# Side-chain recognition between a helical minibinder and a cyclic nucleotide-binding domain

The site on this cyclic nucleotide-binding domain-containing protein posed a problem of mixed chemistry. Methionines and aromatic rings lay beside charged side chains and exposed backbone, so a binder had to cover nonpolar surface without stranding polar groups. The structures and outcomes described here came from computation, and none was measured at the bench.

Target sequence: MKNFMDIFKKIGGLSPENERILLGSIKKKSFPPKTILQKKGKVSNKIYIVERGIVRTFYYKEGKDITYSIAAQNDFTGSMSSFFMQKPSNKIVETIEESVLWEFEYNRLQSLFEMNQELSRAGRLFANYGISVMEQRFDDMMFYSAKERYEMLLQNRPKVIQNVPLGMIASYLGITQETLSRIRK

Starting minibinder: MEELREEFYEFVRGLNLSPEMYQFFEEKFEEFLDRLENRSDGYSDDEIQQLFNYFMEYLFFIFLAMSN

This is the structural model for those sequences.
Amino acid sequence: MKNFMDIFKKIGGLSPENERILLGSIKKKSFPPKTILQKKGKVSNKIYIVERGIVRTFYYKEGKDITYSIAAQNDFTGSMSSFFMQKPSNKIVETIEESVLWEFEYNRLQSLFEMNQELSRAGRLFANYGISVMEQRFDDMMFYSAKERYEMLLQNRPKVIQNVPLGMIASYLGITQETLSRIRK
Amino acid sequence: MEELREEFYEFVRGLNLSPEMYQFFEEKFEEFLDRLENRSDGYSDDEIQQLFNYFMEYLFFIFLAMSN
Repeated sequence: MKNFMDIFKKIGGLSPENERILLGSIKKKSFPPKTILQKKGKVSNKIYIVERGIVRTFYYKEGKDITYSIAAQNDFTGSMSSFFMQKPSNKIVETIEESVLWEFEYNRLQSLFEMNQELSRAGRLFANYGISVMEQRFDDMMFYSAKERYEMLLQNRPKVIQNVPLGMIASYLGITQETLSRIRK
Repeated sequence: MEELREEFYEFVRGLNLSPEMYQFFEEKFEEFLDRLENRSDGYSDDEIQQLFNYFMEYLFFIFLAMSN
């Protein structure tokens, strides 16, 4: 968890005492491959940080499996809107391979935020971090070709390229599997 | 694009935004649509869907930031 907490320390987020409280409130768990962490139609009570492994978020549109995101080491993952709004998820979250995840449970986080203003500020910092991540993903699609985005994925996340089925990678990049096969040659 | 509009407006209705933030989100959505239309090479349907997914999550995190 060191890299995750380093983000909050650099932004001036948490005292050492509140860092310990937060770390003491989350649980580290191991999951087999293909474990469903979030079902469609269920309210999300947990979000995760990947310590090791790969987690995919996806949904079906007109019967087609569409990969919304792929999370690897140090990424947050989960059905964020379902978690924060406490409404049924329209997305499915699953492990691709054996994964070690830190779990944030909704009721526990809410209790911590109500009890401690500094920890509630960490929620604002998380939202700002989420804004930054989404802006970068959007800009990457605007400014880089699919081939360039594939090469960035290979350079920055080689385990995703190695361990995620080709069709899921293609869906994530917004291209067909045939196009991805050509890009890889 | 009409499907994207339906999804956008359902999303913003669910957030109970102030009138000022409702207008801000509408302006961002129209800017998003303009960017899609003005790209010289165009985007495939799959690319548009992913761009829209990222755009909507971006707006959601803005909403969270404002709510805290």

The starting design, which served as the first lead, met the target mainly through its third helix. Edits and the residues they replaced belong to the binder, and the partners they touched belong to the target.

1. The first variant combined R39S, F61Y, I62M and F63R. Arg39 had grazed Met141 and Met142, while in the third helix Phe61 sat among Met80, Phe126, Gly130, Ile131 and Met134, Ile62 touched Ile131, and Phe63 touched Met85. Predicted binding was weaker. Met62 kept its partner, but Tyr61 lost Phe126, and neither Ser39 nor Arg63 held a contact. Polar groups probably suited the nonpolar patches poorly.

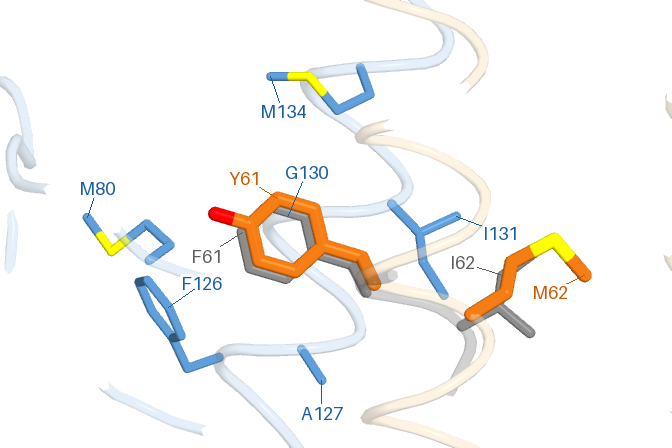
F61Y and I62M near target Met80, Phe126 and Ile131, with old side chains gray, new ones orange and target residues blue. These views use one predicted model apiece and draw its polar contacts as dashes; only those that persist from model to model count as bonds in the text.

2. E47R, E57Y, F63V and A65M all altered the third helix. Glu47 had formed a salt bridge with Arg149, Glu57 had hydrogen-bonded to Tyr68, Phe63 had touched Met85, and Ala65 had skimmed the surface around Ala127. The variant was expected to be a much weaker binder, and no reliable complex emerged. Repulsion between binder Arg47 and target Arg149 was one possible cause.

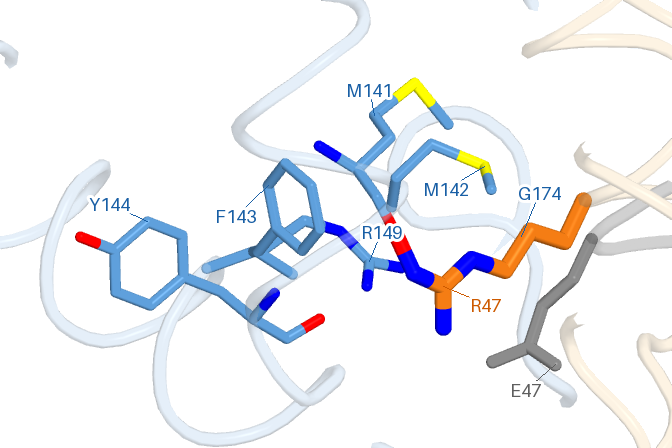
E47R beside target Met141, Arg149 and Gly174.

3. Next came E57G, F61I, I62L and L64A. These replaced the hydrogen-bond partner of target Tyr68, the ring beside Met80, a contact with Ile131, and a leucine resting on Phe84 and Ala127. Predicted binding was far weaker, with the binder's placement uncertain. Smaller side chains may have left gaps, and glycine may have loosened the helix.

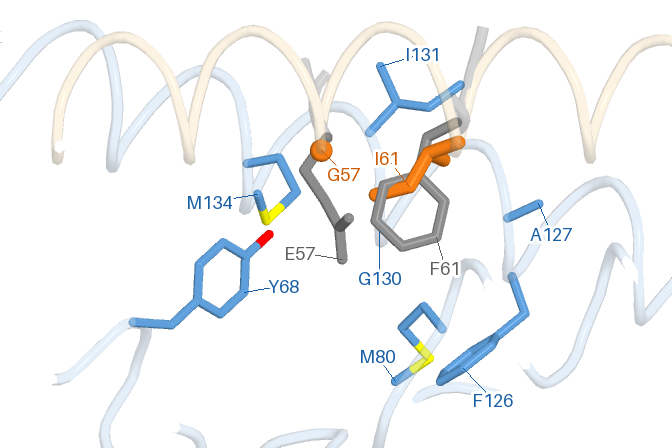
F61I and E57G with target Tyr68, Met80, Phe126 and Met134.

4. R35F changed a second-helix arginine lying against Met142, and A65Y an alanine that scarcely reached Arg124, Ala127, Asn128 and Ile131. This variant was expected to be a stronger binder and became the current lead. Phe35 covered both Phe138 and Met142, while Tyr65 settled against Arg124, Asn128 and Ile131. Either ring, or both, may have helped by filling unused space.

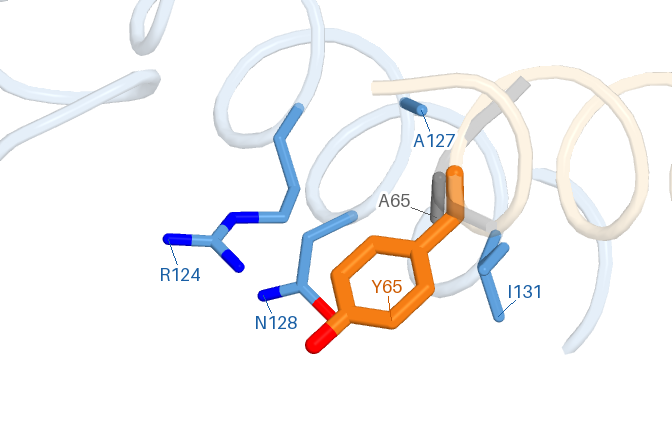
A65Y facing target Arg124, Ala127, Asn128 and Ile131.

5. E3Y, Q49V, N53S and Y54W followed. Glu3 had paired with Lys61, Gln49 had hydrogen-bonded to Tyr59 and Lys61, Asn53 had bonded to Tyr59, and Tyr54 had lain against Arg137, Phe138 and Met141. Predicted binding was much weaker. Trp54 added Tyr68 and Tyr172 and Val49 found Ile66, but the polar links from positions 3, 49 and 53 vanished. The extra packing apparently did not compensate.

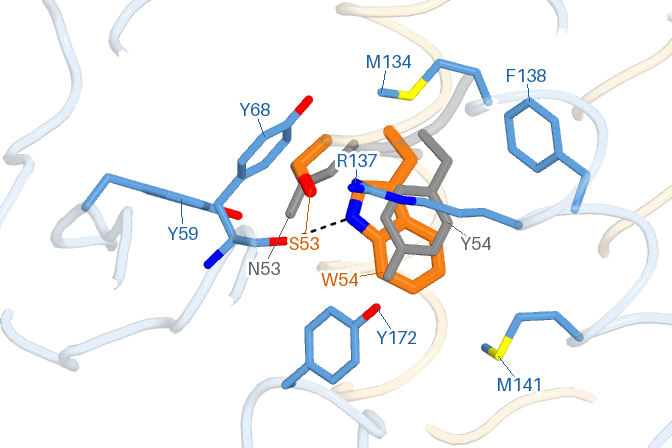
Y54W and N53S near target Tyr59, Tyr68, Phe138 and Tyr172.

6. N16P, Q50H, L51M and F55L were made together. Asn16, in a loop, had no lasting partner, and Gln50 had bonded to the backbone of Thr67, Tyr68 and Tyr172. Leu51 and Phe55 had both touched Phe138, with Leu51 also reaching Met141. Predicted binding was stronger, and all four edits joined the current lead. Pro16 reached Met85, His50 bonded to the backbone of Ser171 and Tyr172, and Met51 and Leu55 preserved the packing. Binder Tyr54 also gained a bond to the Tyr68 backbone. Added nonpolar cover or better-placed hydrogen bonds could have explained the gain.

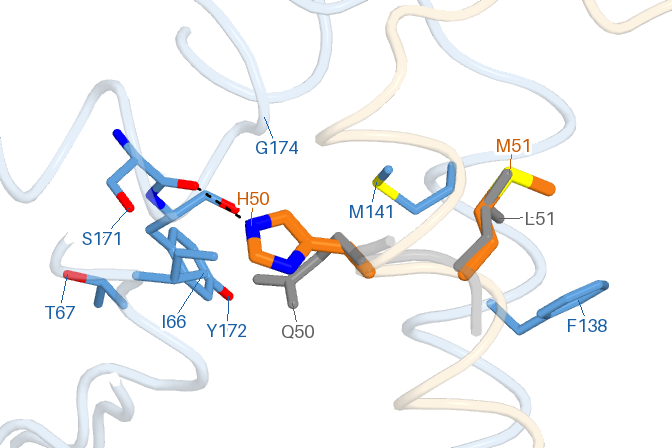
Q50H and L51M with target Phe138, Met141, Ser171 and Tyr172.

7. L55I and Y58Q changed neighbors on the third helix, where Leu55 had touched Phe138 and Tyr58 had covered Ile131 and Glu135. A much weaker binder was expected, and its position could not be modelled with confidence. Removing the ring may have uncovered Ile131, or the branched isoleucine may have fitted the helix poorly.

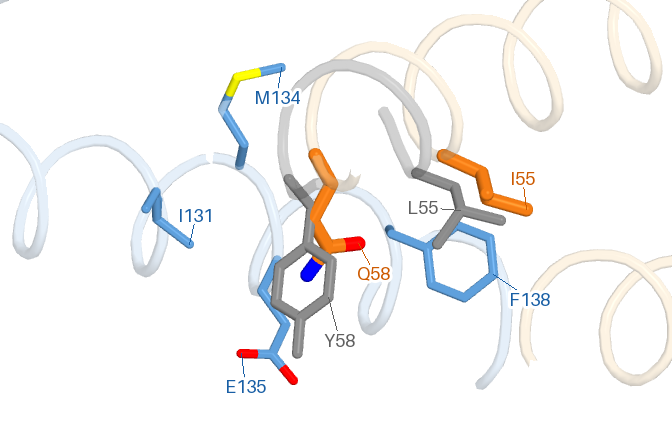
Y58Q and L55I opposite target Ile131, Glu135 and Phe138.

8. L15I altered a loop contact with Met85, and F61L replaced the ring lodged among Met80, Phe126, Gly130, Ile131 and Met134. Binding was predicted to be weaker. Ile15 only brushed Met85, and Leu61 retained just Gly130 and Ile131. Leucine seemed too small to span this pocket, although the loop edit may have contributed.

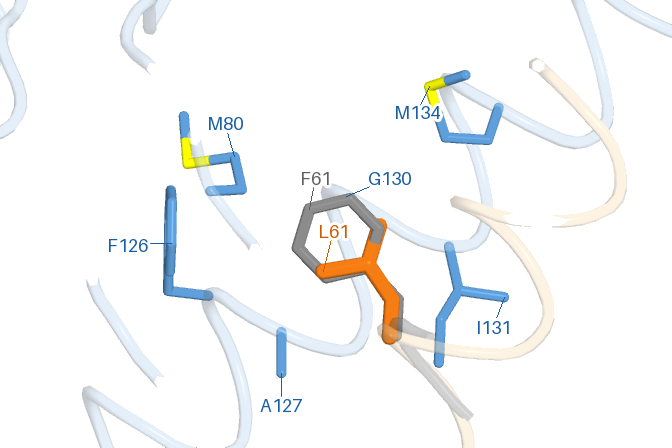
F61L amid target Met80, Phe126, Gly130, Ile131 and Met134.

9. This variant carried L15W, F32W, H50N and F61H. Leu15 had touched Met85, Phe32 had touched Phe138, His50 had bonded to the Ser171 and Tyr172 backbone, and Phe61 had occupied the Met80 pocket. Predicted binding was far weaker. Both tryptophans kept the old contacts, but Asn50 switched to Tyr59 and the Thr67 backbone, and His61 lost Met80 and Met134. A smaller, polar ring was probably a poor match for the methionines.

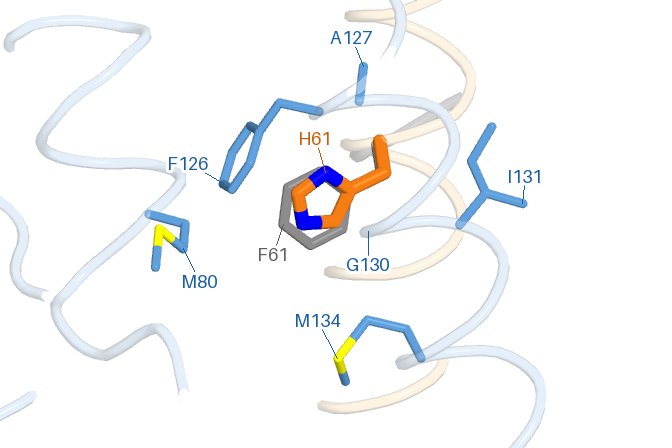
F61H near target Met80, Phe126 and Met134.

10. E47L and E57L exchanged two acids for leucines. Glu47 had paired with Arg149 while touching Met141 and Gly174, and Glu57 had bonded to Tyr68 while touching Met134. The variant was expected to be a far weaker binder. Both leucines still packed against the target, but the salt bridge and hydrogen bond were gone, suggesting that nonpolar contact could not replace at least one of them.

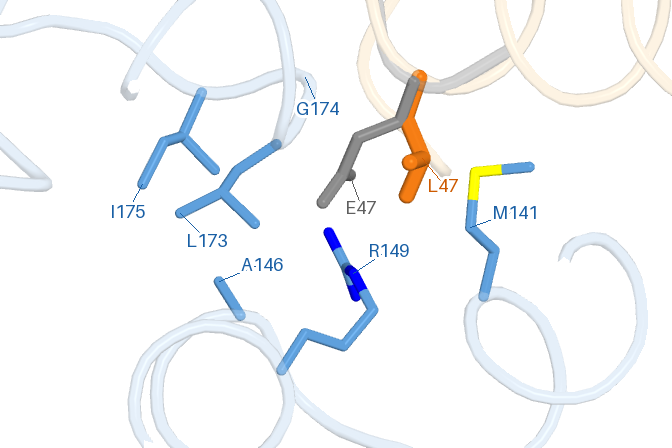
E47L beside target Met141, Arg149 and Gly174.

11. G14A changed a first-helix glycine whose backbone had bonded to Lys87, and E47I replaced the partner of Arg149. Again, predicted binding was much weaker. Ala14 held no contact, and Ile47 lay against Gly174 and Ile175. As with the other replacements at position 47, no acid remained there to meet Arg149, which was a plausible shared cause.

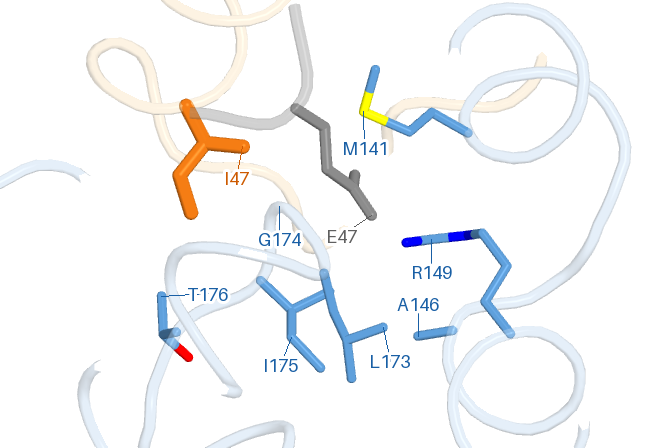
E47I with target Arg149, Gly174 and Ile175.

12. E7Q, H50F, E57I and Y65F came next. Glu7 had paired with Lys61, while His50, Glu57 and Tyr65 had hydrogen-bonded to the Ser171 and Tyr172 backbone, to Tyr68 and to Arg124, respectively. Predicted binding was far weaker, and no dependable binding geometry was found. Each edit removed a charge or a hydrogen-bonding group, so several losses may have added up.

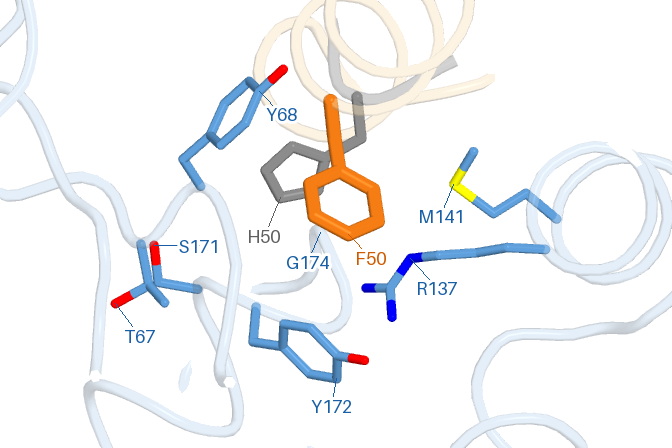
H50F near target Thr67, Ser171 and Tyr172.

13. D46H, N53D, Y54F and Y65R ran along the third helix. Asp46 had paired with Lys64, Asn53 had bonded to Tyr59, Tyr54 to the Tyr68 backbone, and Tyr65 to Arg124. A much weaker binder was expected. Asp53 kept its hydrogen bond, but His46 lost the salt bridge and Phe54, though still packed, lost the backbone bond. Arg65 bonded to Asn128 but brought positive charge close to Arg124, which was probably unfavorable.

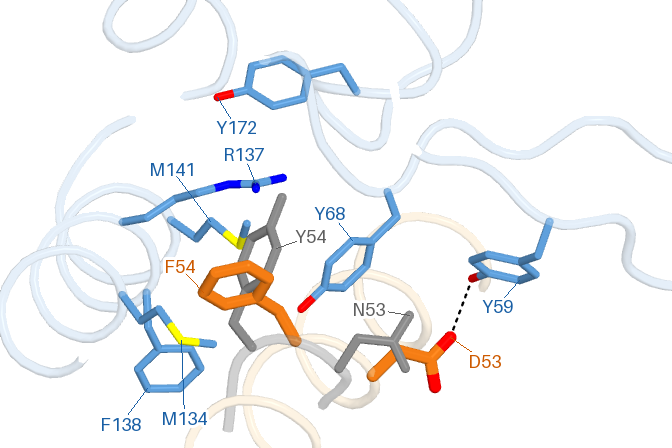
Y54F and N53D with target Tyr59, Tyr68 and Phe138.

14. Y43L and Y54F replaced two tyrosines that had bonded to target backbone, Tyr43 from a loop to Met142 and Tyr54 to Tyr68. Predicted binding was much weaker, and the modelled arrangement was unreliable. The missing hydroxyls may have been responsible, but neither edit was tested alone.

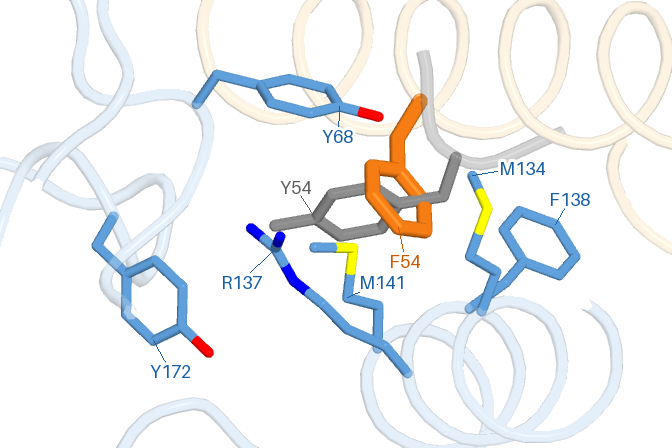
Y54F among target Tyr68, Met134, Arg137 and Phe138.

15. E7Q, S18T, S44T and N53D were chemically conservative edits. Glu7 had paired with Lys61, Ser18 had no steady partner, Ser44 had bonded to the Gly174 backbone, and Asn53 to Tyr59. The variant was expected to be a far weaker binder. Asp53 retained its bond, Gln7 hardly reached Lys61, and neither threonine held a contact. Binder Gly14 and Leu15 also lost their partners. The lost polar links may have mattered, though they did not clearly explain so large a change.

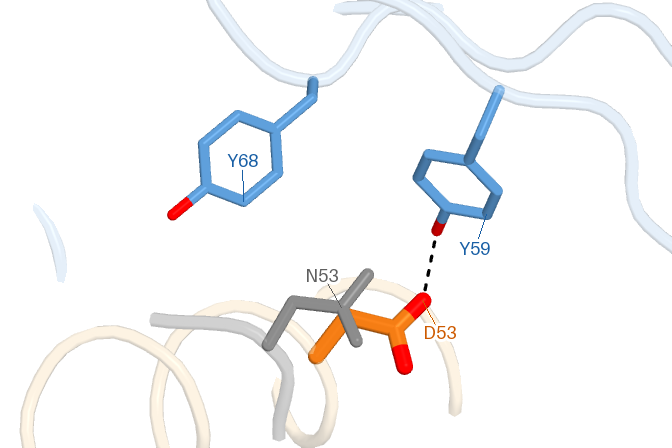
N53D beside target Tyr59 and Tyr68.

The best design overall was variant 6, which carried N16P, R35F, Q50H, L51M, F55L and A65Y. Its interface was modelled with confidence, and its predicted binding was stronger than that of the starting design.

Final sequence: MEELREEFYEFVRGLPLSPEMYQFFEEKFEEFLDFLENRSDGYSDDEIQHMFNYLMEYLFFIFLYMSN

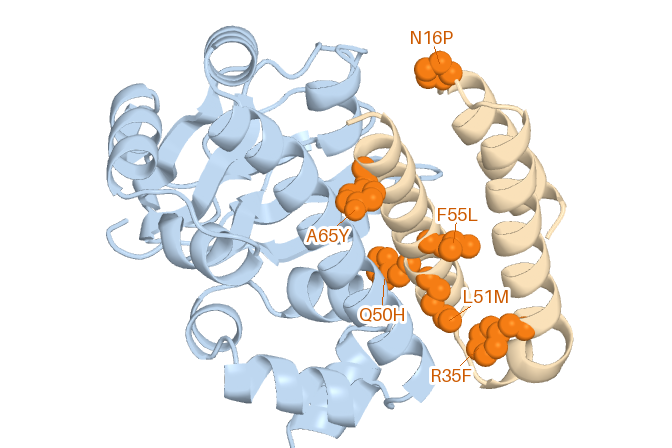
The final complex, with the target pale blue, the binder pale orange and side chains that differ from the start shown as orange spheres.

The predictions favored a nonpolar binder face bordered by matched polar groups, although grouped edits left each position's share uncertain. Binder Phe61 filled the pocket at target Met80, Phe126 and Met134, with Phe60, Phe63, Leu64, Leu15 and Pro16 covering the patch around Phe84 and Met85. Nonpolar side chains at binder positions 32, 35, 51 and 55 covered target Phe138, Met141 and Met142, and Tyr58 covered Ile131.

At the borders, the favored binder had acids at positions 7, 46 and 47, facing target Lys61, Lys64 and Arg149. It also offered hydrogen bonds from Asn53 to Tyr59, from Glu57 to Tyr68, from Tyr65 to Arg124, and from Tyr43, Ser44, His50 and Tyr54 to target backbone. The predictions disfavored variants that put smaller or more polar residues at position 61, removed those acids or tyrosine hydroxyls, or placed positive charge beside the target's arginines.